# A helical minibinder for a Bacillota histone deacetylase

The target, a histone deacetylase from Bacillota (possibly a single domain): MEECVWYASYGSNLLKERFLCYITGGRPEGSLDTEPGCRDNSLPKDDRQILISHPLYFAKEAARWGDGGVAFIGGQSNNDQTLGRMYLITKDQFIDVVSQENRNIEVSLDLENVKSKRNHLFEESWYGNVVYLGDEEGYPIFTFTANWDEEVIDYKSPSKEYLGTIIRGLLQTYKMDEETLVNYLINKKGIDINYNQENLRELIQQCELSGRINNE

The starting binder, 89 residues long: MESVRILQWKVKRVFFRMDYAFEDEVEDNKEEYAENDAILELLDEFKDDFLAYVRDFVKENGLSKEVYEELKEYAYDEFDFLREIVLNR

Structure prediction before any mutation:
Amino acid sequence: MEECVWYASYGSNLLKERFLCYITGGRPEGSLDTEPGCRDNSLPKDDRQILISHPLYFAKEAARWGDGGVAFIGGQSNNDQTLGRMYLITKDQFIDVVSQENRNIEVSLDLENVKSKRNHLFEESWYGNVVYLGDEEGYPIFTFTANWDEEVIDYKSPSKEYLGTIIRGLLQTYKMDEETLVNYLINKKGIDINYNQENLRELIQQCELSGRINNE
Amino acid sequence: MESVRILQWKVKRVFFRMDYAFEDEVEDNKEEYAENDAILELLDEFKDDFLAYVRDFVKENGLSKEVYEELKEYAYDEFDFLREIVLNR
Repeated sequence: MEECVWYASYGSNLLKERFLCYITGGRPEGSLDTEPGCRDNSLPKDDRQILISHPLYFAKEAARWGDGGVAFIGGQSNNDQTLGRMYLITKDQFIDVVSQENRNIEVSLDLENVKSKRNHLFEESWYGNVVYLGDEEGYPIFTFTANWDEEVIDYKSPSKEYLGTIIRGLLQTYKMDEETLVNYLINKKGIDINYNQENLRELIQQCELSGRINNE
Repeated sequence: MESVRILQWKVKRVFFRMDYAFEDEVEDNKEEYAENDAILELLDEFKDDFLAYVRDFVKENGLSKEVYEELKEYAYDEFDFLREIVLNR
């Protein structure tokens, strides 16, 4: 018996081909880093939309060769709706994805304990807090986010490359028009530091054009 | 005995941990590493250390010459990419 979980992404792993590098290894599109992948490199068994009742914000500055904020959700649920994509993968794959997002440290998680706590801080790193979001089709849904409270962090706009990856993932996952996507993004904390409706439209149009060219 | 693929996966994880340590050294000592030449020297040291690790790991696990060549090729590709990033800062 292979025990599975839903891994929910709200950031760059919305783009499936980027997420698959965390499974099979390689350099995710739009990333300066490579990933070793999972011990079990079998493809996800399913993927689908998820609405996450946690606020999405952008903070920190991607270190090394990237600039700009990266995506987090608040640790506590609220009435916000964050657009996500979740992948049905094994528990071991989820552990290895968490490891890759936490500098490839060895990770040991008791996912039943995470379910009971809802939030489980296992590491003082950017994504060291594993969050239980509920169940779907009898499988628990987990994600990971910041080790800190949103109130104590300074927001930071993401780079065009990073936000473009999120936009491409959202276009791949959801059937939404440009205006709806602009309205979704413009109100997220950190975005309005460097973006307005006009340059968001331009970025979305660039992402749509890029998708059509790749599909030809 | 673990499969060859799992052993290679373990080696790649070590690369990433050493890469992280390299990144931390640069970020924690920005004045020392203000110039690219200083960073490239550190990168060369990282490369030598990782290749030595690969050599020892292959011996310790009785891995074939073909696997050793694959891991070296992986290392060279990764270090060439890192070097380009440093040069294009």

The site is mostly loops, spanning target R27–N41, A63–W65 and R103–E106, with D96 and S99 on a helix. The binder meets it with helices 1 and 3. Each round alters the working design, the best so far. All structures and binding effects here come from calculation, not experiment.

## Around target R64 and W65

What does E27→D do in binder helix 1?

It is predicted to be tolerated. The glutamate only grazes target R64, and the shorter aspartate has no lasting contact, so little seems to be at stake. The working design keeps E27.

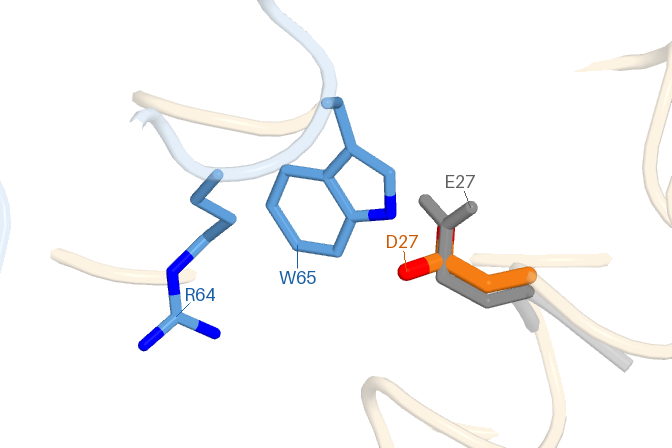
E27→D beside target R64 and W65, with the old side chain gray, the new one orange and target residues blue. Throughout, dashed lines are the polar contacts of just the one model drawn; the text counts only contacts that most of the models share.

And L82→A, in helix 3?

This too is predicted to be tolerated. Alanine gives up leucine's faint touch on target R64, while binder Y20 settles against R64 and binder I85 against target L32. With no net gain, L82 stays.

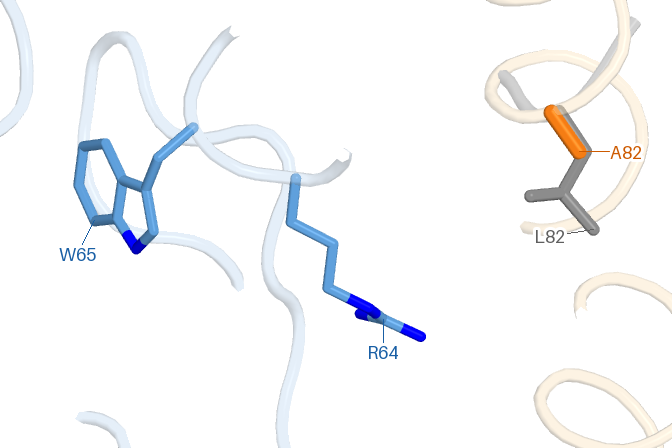
L82→A with target R64 and W65.

## Helix 1 at target R39 and R103

How does R5→W + Y20→F fare?

The pair is predicted to be damaging and is dropped. Tryptophan keeps the arginine's hydrogen bond to the target R39 backbone, adds one to the C38 backbone and rests on N41. Phenylalanine lies against target R103 as tyrosine did, and binder R89 gains contact with target W65. These contacts do not explain the setback, and neither substitution can be blamed alone.

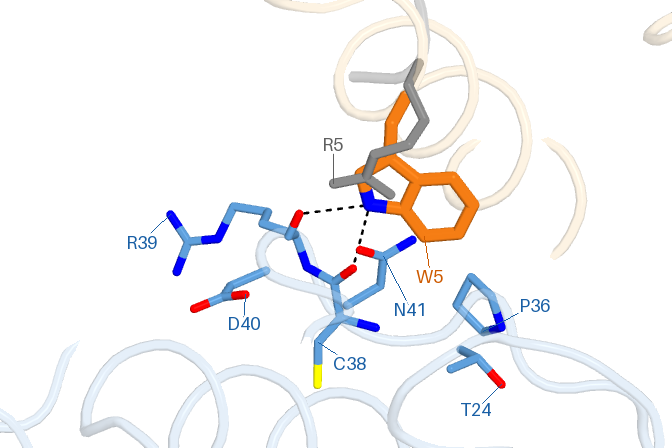
R5→W among target T24, P36, C38, R39, D40 and N41.

## The rim of the interface

What happens with L82→R?

The substitution is predicted to be tolerated. Leucine's light contact with target R64 gives way to a positive charge near target R27, while binder Y20 now leans on R64 and hydrogen-bonds to it. Repulsion and new contact may offset each other. L82 is retained.

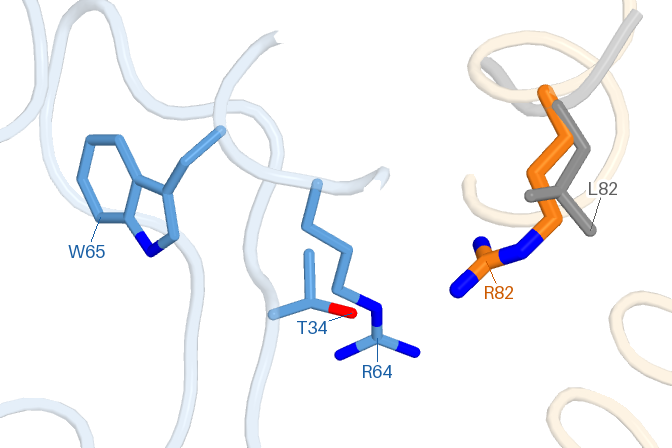
L82→R with target T34, R64 and W65.

Does V86→I matter, further along helix 3?

It is predicted to make no real difference. Valine has no stable contact with the target, and isoleucine's extra carbon only brushes target W65. The working design is unchanged.

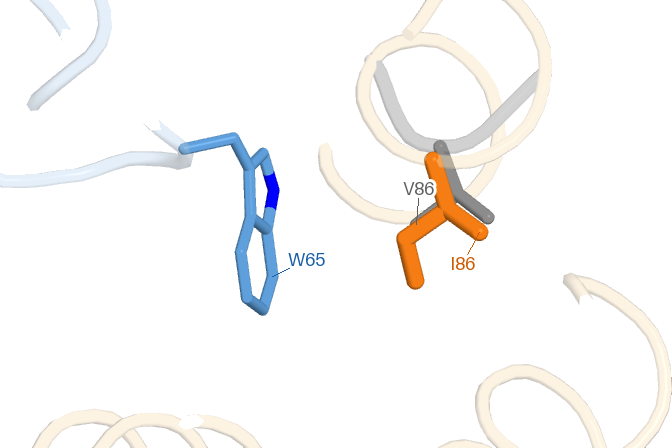
V86→I near target W65.

What about V26→I + E66→A?

Together they are predicted to be tolerated. Neither position, in helices 1 and 3 respectively, holds a contact with the target before or after, which fits the neutral result. Neither substitution is kept.

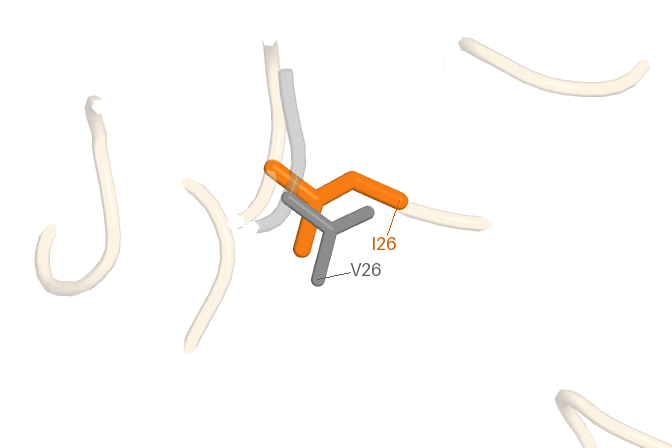
V26→I, with no target residue near enough to draw.

## Helix 1 along the target loops

What follows from D19→Q + Y20→N?

The prediction is that both together are tolerated. Glutamine loses the aspartate's salt bridge to target R64, but also removes a negative charge near target D33. Asparagine preserves tyrosine's contact with target R103 and adds hydrogen bonding involving the backbone. Elsewhere, binder I85 reaches target L32 and binder F16 leaves target N104. Gains and losses may cancel, and the pair is set aside.

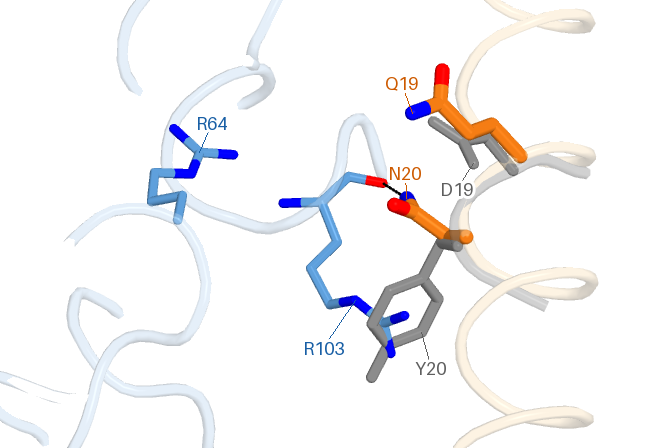
D19→Q + Y20→N with target R64 and R103.

How does the binder take W9→R + L82→M?

This combination is predicted to be damaging. Tryptophan lies against target P36, C38, R39 and D96 and hydrogen-bonds to the G37 backbone. Arginine keeps most of this and forms a salt bridge with D96, but brings its charge close to R39. Methionine, like leucine, hardly reaches target R64. Binder R5, K12 and R13 pick up contacts, while binder D24 loses its salt bridge to target R103.

Since position 82 accepts both alanine and arginine, W9→R is the likelier cause, though it is not tested alone. A broad, neutral ring probably suits this patch better than a positive charge. Both substitutions are discarded.

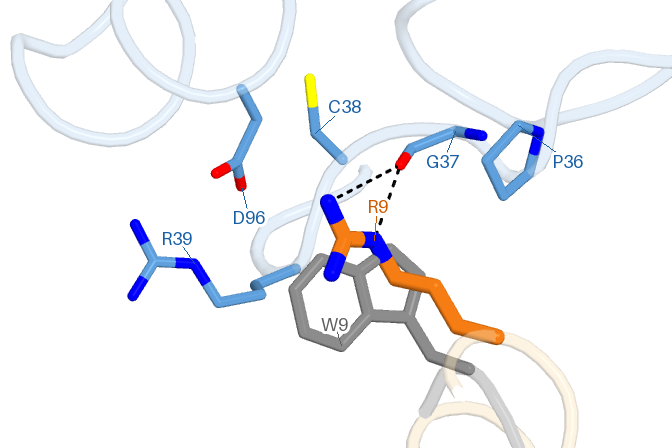
W9→R against target P36, G37, C38, R39 and D96.

What comes of Y20→H + E23→D?

The pair is predicted to be advantageous and enters the working design. Histidine rests on target R103 as tyrosine did. At position 23, glutamate hydrogen-bonds to the target R64 backbone, whereas aspartate forms a salt bridge with its side chain, still lying against it. The shorter acid may be better placed to meet that charge, but the two substitutions share the credit.

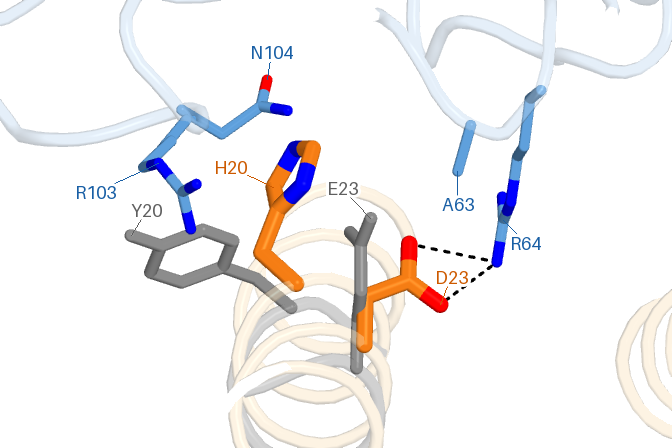
Y20→H + E23→D with target A63, R64, R103 and N104.

## The end of helix 3

What does V86→I do in this new setting?

Again it is predicted to be tolerated. Neither side chain holds on to the target, and a salt bridge between binder R17 and target E106 disappears without evident cost. V86 remains.

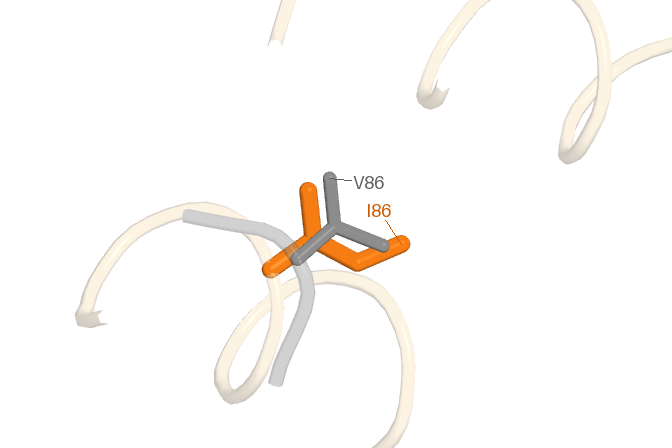
V86→I, with no target residue within drawing range.

## The middle of helix 1

Where does K12→V + D19→F lead?

It leads to a change predicted to be damaging, so neither is adopted. Valine sits against target P36, which lysine only skims. Phenylalanine trades the salt bridge with target R64 for a glancing contact. Binder W9 gains contact with target D96, and binder R13 loses its hydrogen bond to the target N104 backbone. The missing salt bridge may contribute, but the earlier pair containing D19→Q loses it without harm. The bulky ring or the valine could also be responsible.

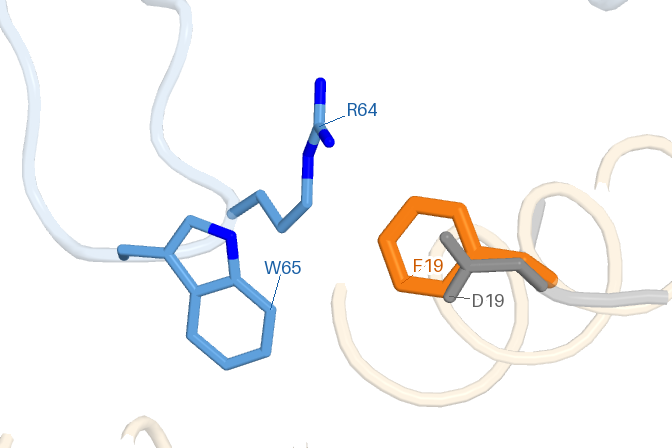
D19→F with target R64 and W65.

What is the effect of F16→H?

On its own, this substitution is predicted to be advantageous, and it is carried forward. Phenylalanine lies across target T34, E35 and P36. Histidine keeps those contacts, reaches N104, and hydrogen-bonds to both the side chain and backbone of T34. The likely benefit is a ring that covers the loop while also satisfying its polar groups. The gain comes despite binder E78 losing its salt bridge to target R27.

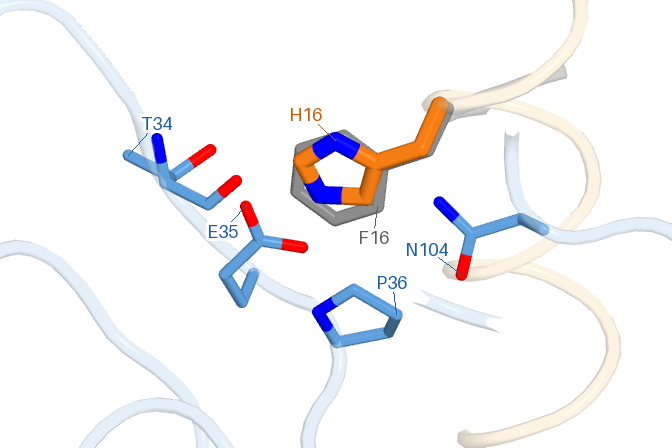
F16→H against target T34, E35, P36 and N104.

## Helix 3 and the target's R27–T34 loop

Does Y76→E change anything?

It is predicted to be tolerated. Neither tyrosine nor glutamate engages the target from this helix 3 position, so the added charge has no partner there. Y76 stays.

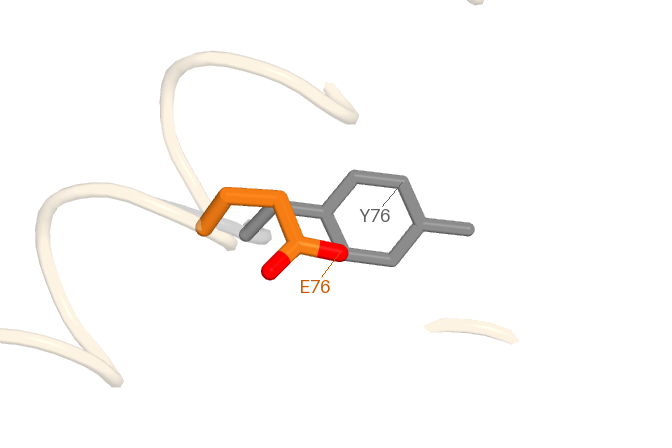
Y76→E, with no target residue close enough to show.

How about D19→M + I85→L?

These are predicted to be tolerated as a pair, and are not taken up. Methionine exchanges the salt bridge to target R64 for contact with target D33. Leucine keeps isoleucine's contact with target L32 but not W65, and binder K12 slips off target P36. Once more, the salt bridge from position 19 appears dispensable.

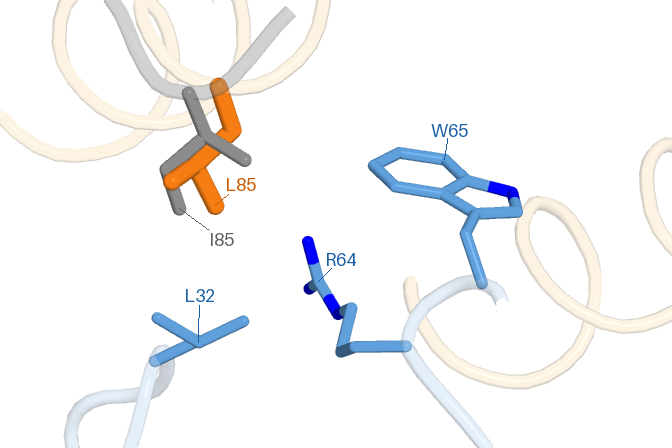
I85→L with target L32, R64 and W65.

What does D44→E + E78→N bring?

A predicted advantage, and both join the working design. Position 44, in helix 2, has no steady target contact either way. Asparagine at 78 retains glutamate's hydrogen bond and close fit to target T34 and adds a hydrogen bond to target R27, which also gains a salt bridge from binder D77. Meanwhile binder W9 and K12 lose contact with target P36, and binder R13 with the target N104 backbone. The new arrangement around R27 is a plausible source of the gain, though neither substitution is tested separately.

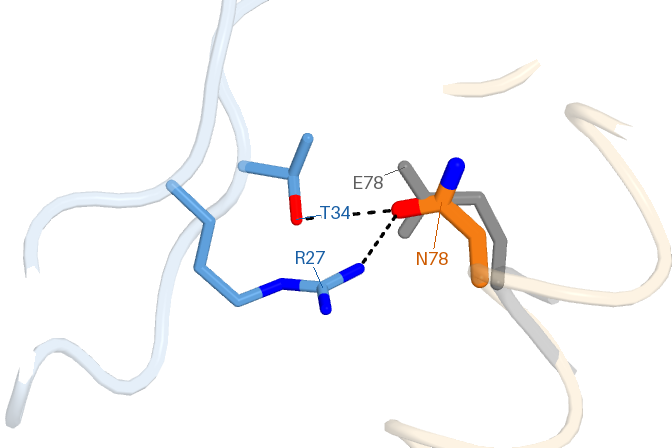
E78→N with target R27 and T34.

## The whole interface

The best design carries F16→H + Y20→H + E23→D + D44→E + E78→N. It is predicted to be far better than the start, with a confidently modelled interface.

Its sequence: MESVRILQWKVKRVFHRMDHAFDDEVEDNKEEYAENDAILELLEEFKDDFLAYVRDFVKENGLSKEVYEELKEYAYDNFDFLREIVLNR

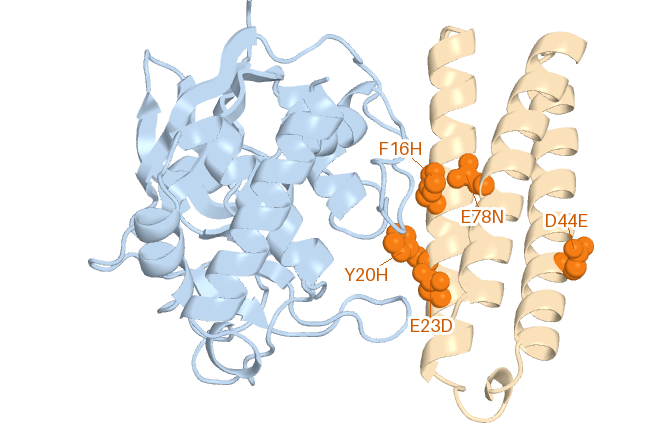
The final complex, with the target pale blue, the binder pale orange and the side chains that differ from the start as orange spheres.

What does this target want from a binder?

The predictions favor polar partners for its loops and arginines. The clearest case is a hydrogen-bonding ring, histidine, at binder position 16 against target T34. Favored as pairs are binder H20 on target R103 with binder D23 at target R64, and binder N78 between target R27 and T34 with the non-contacting E44. Binder acids D24 and D77 pair with target R103 and R27, respectively.

The modelled interface also rests on binder W9, a large neutral ring over target C38, R39 and D96, with binder R5 and I6 at R39. Binder R13 reaches target S99, I105 and E106, and binder R17 meets N104. In helix 3, hydrophobic F81 and I85 cover target L32 and its surroundings. Of these, I6, R13, R17 and F81 are never varied, so their importance is inferred from contacts alone.

The predictions argue against arginine at binder position 9, next to target R39, and against R5→W + Y20→F and K12→V + D19→F, although each verdict rests on a paired change. Substitutions tried at peripheral binder positions 26, 27, 66, 76, 82 and 86 offer no predicted gain.